A nanobody interface with a twin-arginine translocation pathway signal protein

The starting design is a nanobody that rests its three binding loops (CDRs) and part of its framework on a mostly helical surface. Its target is a Phyllobacteriaceae protein annotated as a twin-arginine translocation pathway signal. All structures and changes in binding described here are predictions, not measurements.

Target sequence: MSLALSRRSFLASASAAAVVATMPAGGAALAASPASAPAAVLPAFVVGTPGEYDWHAYVAENAEQAFRMWVQDRGDDECEFDPEFVTRMPAWDGRDPDTIRPADWLRADLGHCCERCGYETHSDSGAQIVAGEVVCEECLTFADRVLCDPEDALDDLINRIADEGEEDTREWLEGAGHWRLAEADLWPKALAAVAAGDAA

Starting nanobody: EVQLVESGGGLVQPGGSLTLSCAASGFTFYILYMAWYRQAPGKKRELVAGVYISGSTDYMDSVKGRFTISRDNAKNSVYLQMNSLRAEDTAVYYCAAEVLDSGGNLNSYWGQGTLVTVSS

Residues are numbered sequentially along each chain. In CDR1, Phe29 and Tyr30 lie against target Ala131, while Leu32 meets a nonpolar patch formed by target Ala143, Leu147 and Leu181. In CDR3, Leu106 touches target His178 and Leu181, and Glu98 forms a salt bridge with target Arg180, which also contacts framework Trp110. Each mutant of the nanobody is compared with the parent sequence, meaning the best design so far.

The first mutant combines Y30N, L32F, Y52F and I53L. Tyr30 and Leu32 share target Leu147, Ile53 grazes the surface, and Tyr52 contacts target Val146 and Leu186 while hydrogen bonding to the Leu181 backbone. Predicted binding is essentially unchanged, and the parent stays. The nanobody sits differently, with Phe32 on target Val146, Phe52 on Ala184 and Asp185, and Leu53 on Pro150, apparently trading one set of contacts for a comparable one.

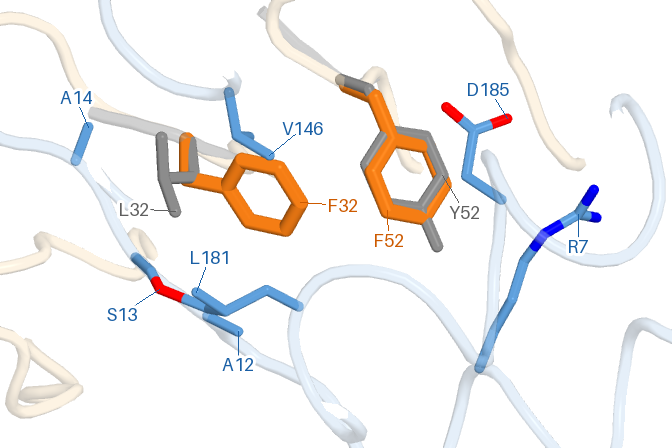
Y52F and L32F near target Val146, Leu181 and Asp185, with the old binder overlaid on the new pose, old side chains gray, new ones orange and target residues blue. Only one of the repeated predictions is pictured each time, with dashes for its possible hydrogen bonds; a bond that most other predictions lack is treated as absent in the text.

The next mutant pairs Y30I with Y52L, removing the rings that meet target Ala131 and Leu147, and Val146 and Leu186, respectively. Computed binding goes up, and this becomes the parent sequence. Ile30 keeps the contact with target Leu147, Leu52 rests on Leu181, and framework Tyr37 gains a hydrogen bond to target Arg180. Compact nonpolar side chains may suit these leucines, though neither mutation can be credited alone.

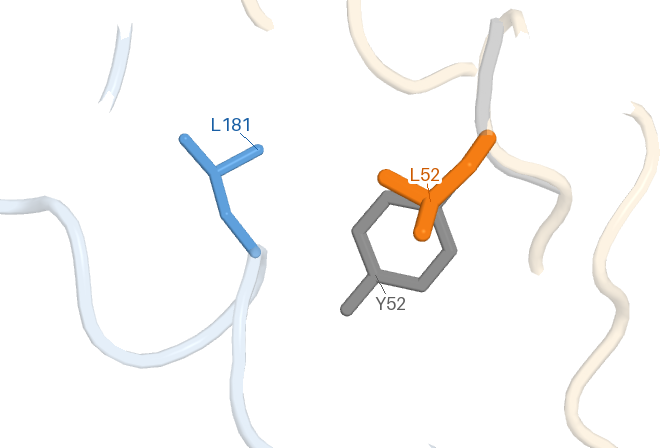
Y52L beside target Leu181, with the old binder overlaid on the new pose.

I30G, I31P, Y33I and L100D follow together. Ile30 and Leu100 touch target Leu147, Tyr33 lies on Arg180, and Ile31 has no lasting contact. Predicted binding is much weaker, with no reliable bound arrangement. Stripping nonpolar cover from target Leu147 could be responsible, as could reshaping CDR1 with glycine and proline.

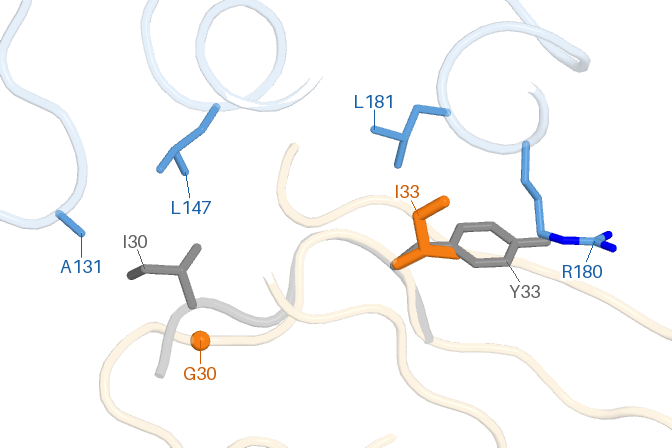
Y33I and I30G overlaid on the parent pose, near target Ala131, Leu147, Arg180 and Leu181.

I30R alone replaces the isoleucine on target Leu147. Predicted binding is much stronger, and the mutation is kept. Arg30 lies against target Ala131, and its neighbor Phe29 regains contact there. No new salt bridge appears, so the benefit may come from the long side chain helping to seat CDR1.

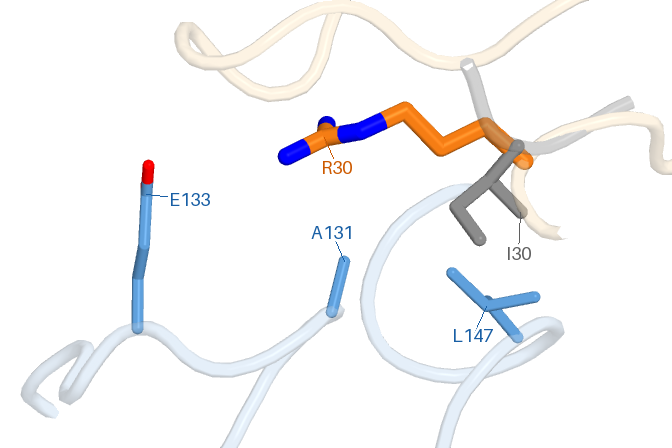
I30R with target Ala131, Glu133 and Leu147.

Another mutant carries F29V, L100M, S102L and G103R. Phe29 touches target Ala131, Leu100 covers Ala143 and Leu147, Ser102 makes a backbone hydrogen bond to target Arg116, and Gly103 skims Arg116 and Thr141. Computed binding falls sharply. No dependable pose emerges, and the loss cannot be assigned to any one mutation.

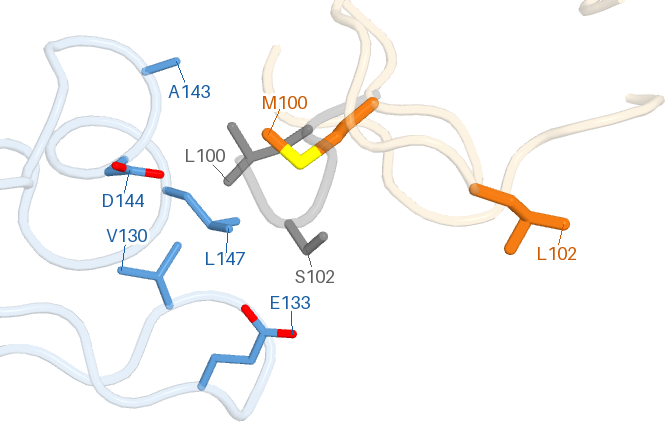
L100M and S102L near target Val130, Glu133, Ala143 and Leu147.

G104R changes a CDR3 glycine that makes a backbone hydrogen bond to target Thr141. The result is far weaker predicted binding and an uncertain placement. Glycine takes little room and allows unusual backbone angles, and the loop may need either property.

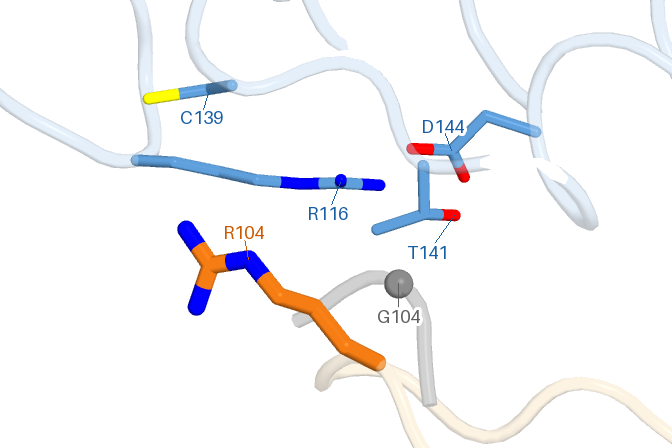
G104R near target Arg116, Thr141 and Asp144.

S102W and G103W enlarge the two small residues beside target Arg116. Computed binding goes down. Both tryptophans make backbone hydrogen bonds to that arginine, and Trp102 also touches target Glu115 and hydrogen bonds to Glu133. However, binder Tyr37 loses its bond to target Arg180, suggesting that the added contacts come at a cost elsewhere.

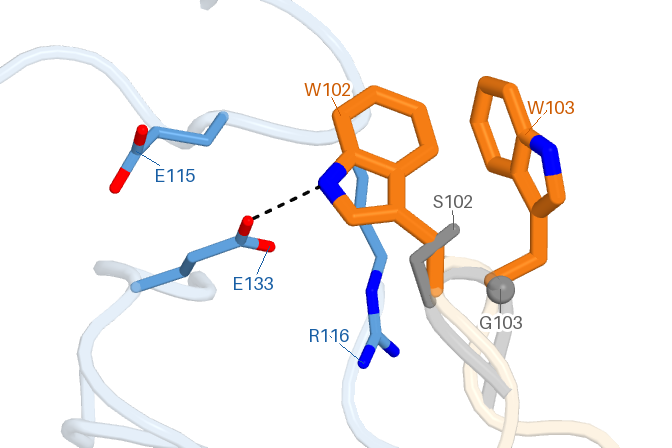
S102W and G103W with target Glu115, Arg116 and Glu133.

E98W, S102E, G103D and G104Y alter both the salt bridge to target Arg180 and the loop segment beside target Arg116 and Thr141. Predicted binding is much weaker. In a shifted pose, Trp98 touches the target's Arg180 without pairing its charge, the new acidic residues find no steady partner, and Tyr104 reaches target Arg116, Val130 and Glu133. Binder Leu100 leaves the nonpolar patch, which probably adds to the loss.

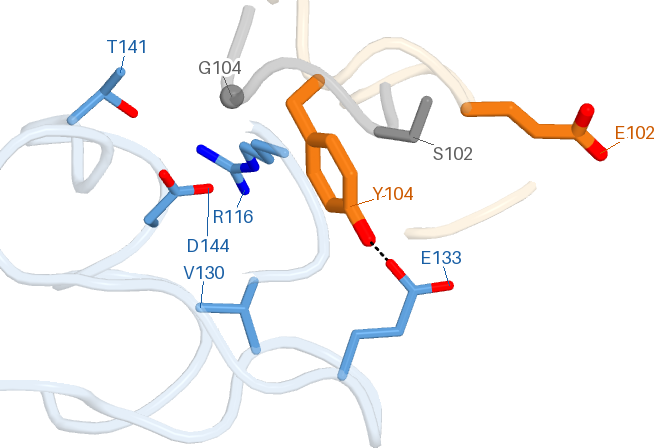
G104Y and S102E near target Arg116, Val130, Glu133 and Thr141.

Y33L and L106V come next. Tyr33 contacts target Arg180, while Leu106 spans target Ala143, His178 and Leu181. Computed binding drops steeply, leaving no credible pose. Valine may be too short to bridge those three residues, although its effect is not isolated.

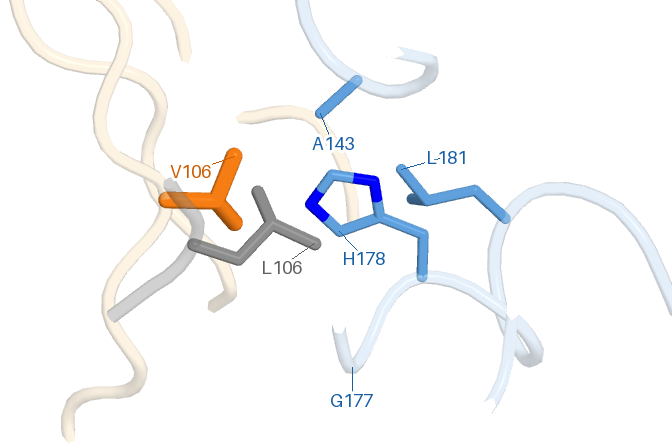
L106V overlaid on the parent pose, with target Ala143, His178 and Leu181.

L32I moves a branch in the side chain that meets target Ala143, Leu147 and Leu181. Predicted binding is weaker. Ile32 keeps these partners and adds target Val146, but target Arg180 loses both its hydrogen bond with binder Tyr37 and its salt bridge with Glu98. Branching nearer the backbone may nudge the nanobody enough to disturb these polar contacts.

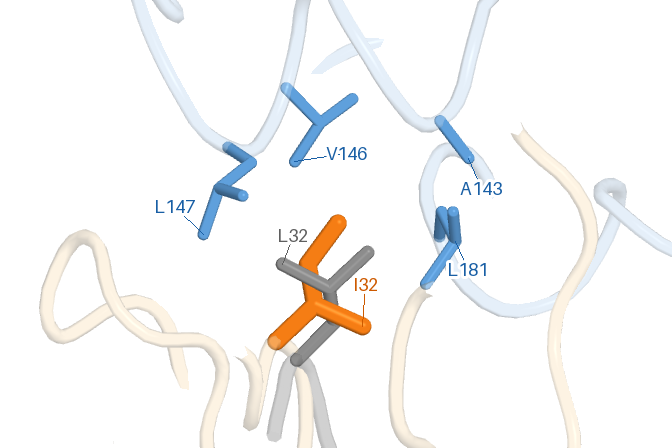
L32I among target Ala143, Val146, Leu147 and Leu181.

F29Y and Y33E change the rings resting on target Ala131 and Arg180, respectively. Computed binding goes far down, and the complex cannot be modelled with confidence. Glutamate could in principle pair with the arginine, but there are no reliable contacts to explain the result.

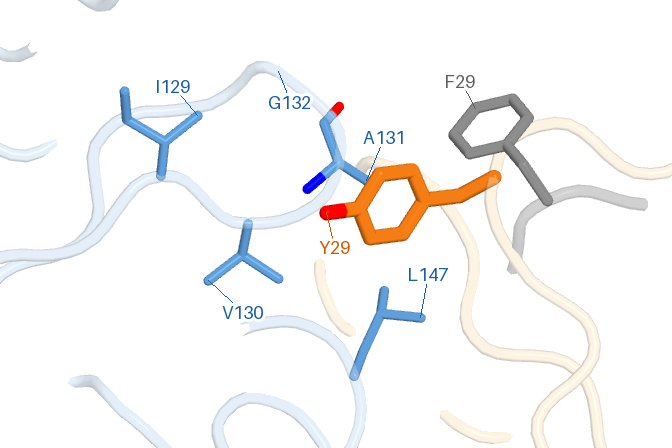
F29Y overlaid on the parent pose, near target Val130, Ala131 and Leu147.

G104H puts a ring on the residue whose backbone bonds to target Thr141. Predicted binding is much weaker, with no settled pose. Histidine is usually neutral, so the similar result with arginine probably reflects more than charge.

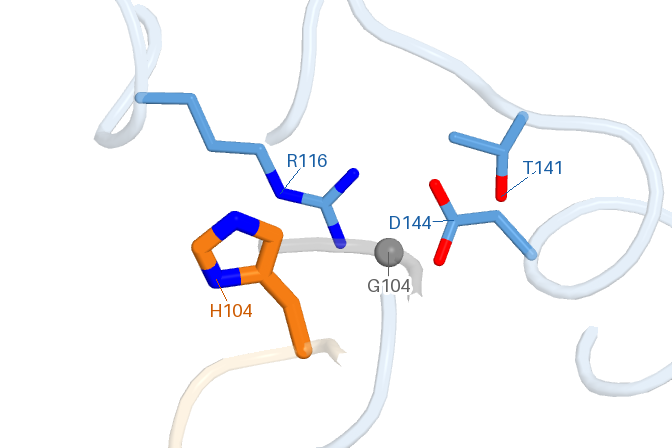
G104H beside target Arg116, Thr141 and Asp144.

R30L and L32V shorten the side chains on target Ala131 and on the nonpolar patch. A large fall in computed binding follows, and the placement is unreliable. Valine branches close to the backbone, as isoleucine does, and may share its drawback at position 32, but losing Arg30 could matter as much.

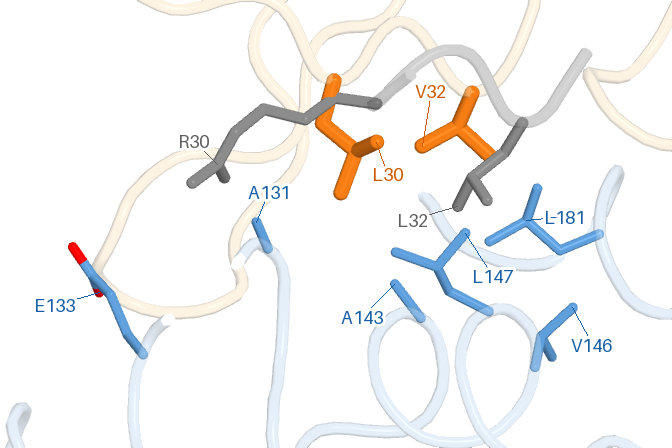
R30L and L32V with target Ala131, Ala143, Leu147 and Leu181.

L52Y and L100Y replace one leucine on target Leu181 and another on target Ala143 and Leu147. Predicted binding is far weaker, without a trustworthy pose. The starting design accommodates Tyr52, which points tentatively to Tyr100.

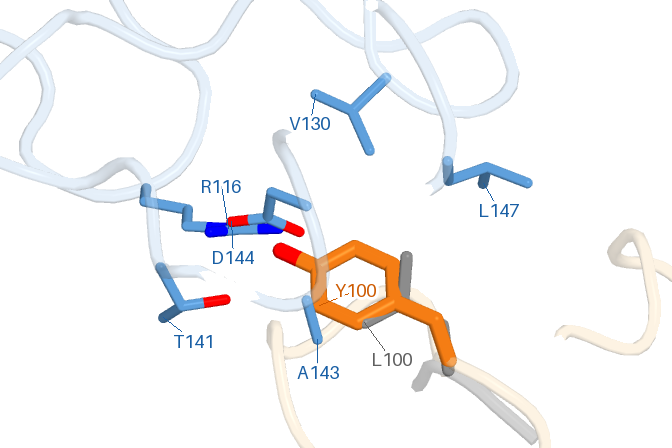
L100Y overlaid on the parent pose, near target Ala143, Asp144 and Leu147.

L100F changes only the second of those leucines, on target Ala143 and Leu147. Computed binding goes down sharply, and no clear pose remains. Phenylalanine is also nonpolar, so this site seems to depend on leucine's size and shape.

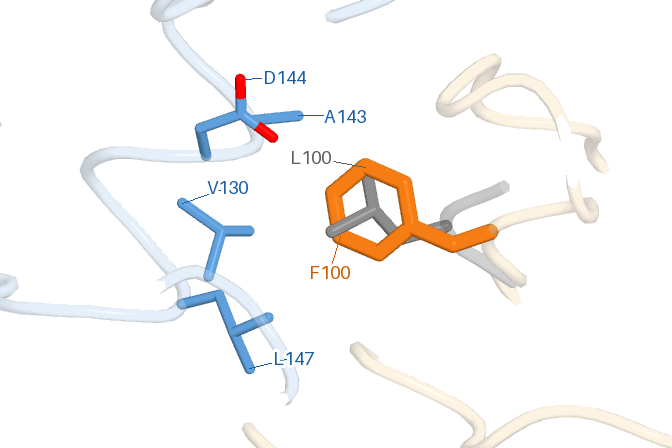
L100F with target Val130, Ala143, Asp144 and Leu147.

G104K places a flexible, charged chain at the backbone contact with target Thr141. Predicted binding is much weaker, and the binding mode is unresolved. With three different side chains giving the same result, a need for glycine's small size or backbone freedom is the likeliest reading.

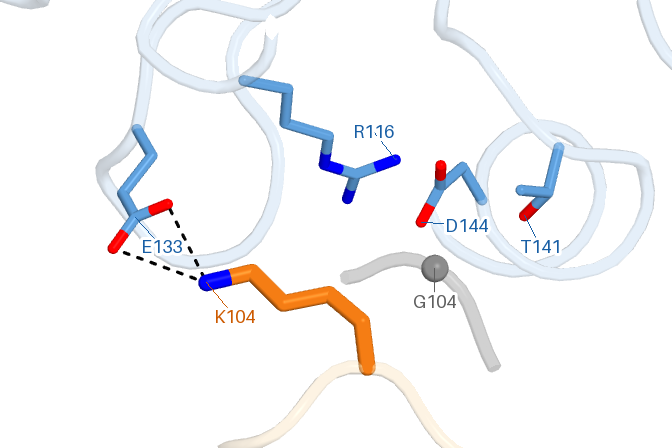
G104K near target Arg116, Glu133, Thr141 and Asp144.

R30M and L100W replace the arginine on target Ala131 and the leucine on target Ala143 and Leu147. Computed binding drops greatly, with no convincing pose. This fits a poor tolerance for rings at position 100, though R30M may contribute.

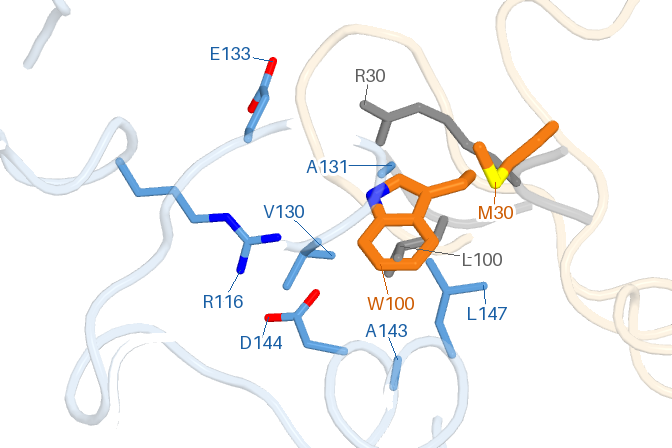
L100W and R30M near target Ala131, Ala143 and Leu147.

F29Y, Y33L, T57H and D58G are combined next. Phe29 touches target Ala131 and Tyr33 touches target Arg180, whereas Thr57 and Asp58 have no steady partners. Predicted binding is stronger, and all four mutations are kept. The pose shifts: Tyr29 hydrogen bonds to the backbone of target Ala131 and joins Arg30 on target Leu147, while Leu33 meets Leu181. His57 and Gly58 only brush the target around Asp185, and binder Tyr37 switches its hydrogen bond from target Arg180 to Glu183.

The new hydroxyl, the leucine pairing and the removal of a negative charge near target Asp185 may each help. F29Y and Y33L both appeared earlier in mutants with much weaker predicted binding, so a combination's outcome need not apply to each member.

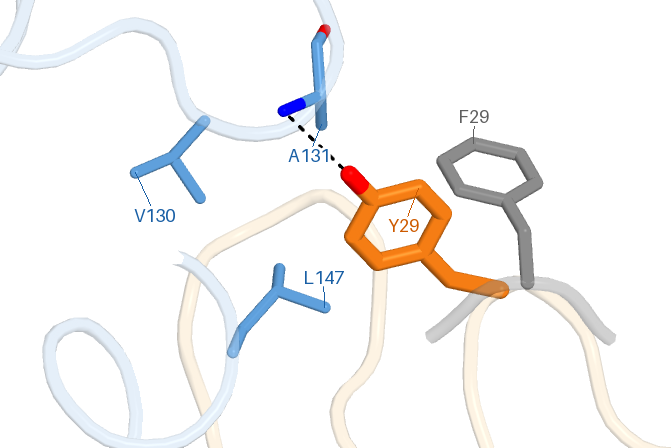
F29Y with target Val130, Ala131 and Leu147.

This mutant is the best of the series, differing from the start by F29Y, Y30R, Y33L, Y52L, T57H and D58G. Its predicted binding is much stronger than the starting design's, although confidence in the modelled interface is moderate.

Final nanobody: EVQLVESGGGLVQPGGSLTLSCAASGFTYRILLMAWYRQAPGKKRELVAGVLISGSHGYMDSVKGRFTISRDNAKNSVYLQMNSLRAEDTAVYYCAAEVLDSGGNLNSYWGQGTLVTVSS

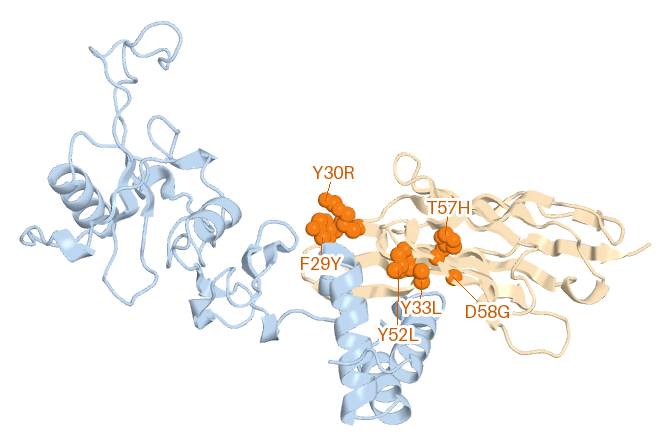
The final complex, with the target pale blue, the binder pale orange and side chains that differ from the start as orange spheres.

The predictions favor a binder that covers target Ala143, Leu147 and Leu181 with leucines at positions 32, 33, 100 and 106, and extends that cover to target Val146 and Leu186 with Leu52. Single mutations support Leu32 and Leu100 most directly, along with arginine at 30 and glycine at 104. A ring at binder position 29 suits target Ala131, where tyrosine can also bond to the backbone.

Polar contacts surround this core in the favored model: binder Glu98 and Ser108 hold target Arg180 beside binder Trp110, Tyr37 bonds to target Glu183, and Ser56 to target Asp185 and Lys189. The predictions argue against an aromatic ring at 100, branching near the backbone at 32, paired bulky residues at 102 and 103, and adding a side chain at 104.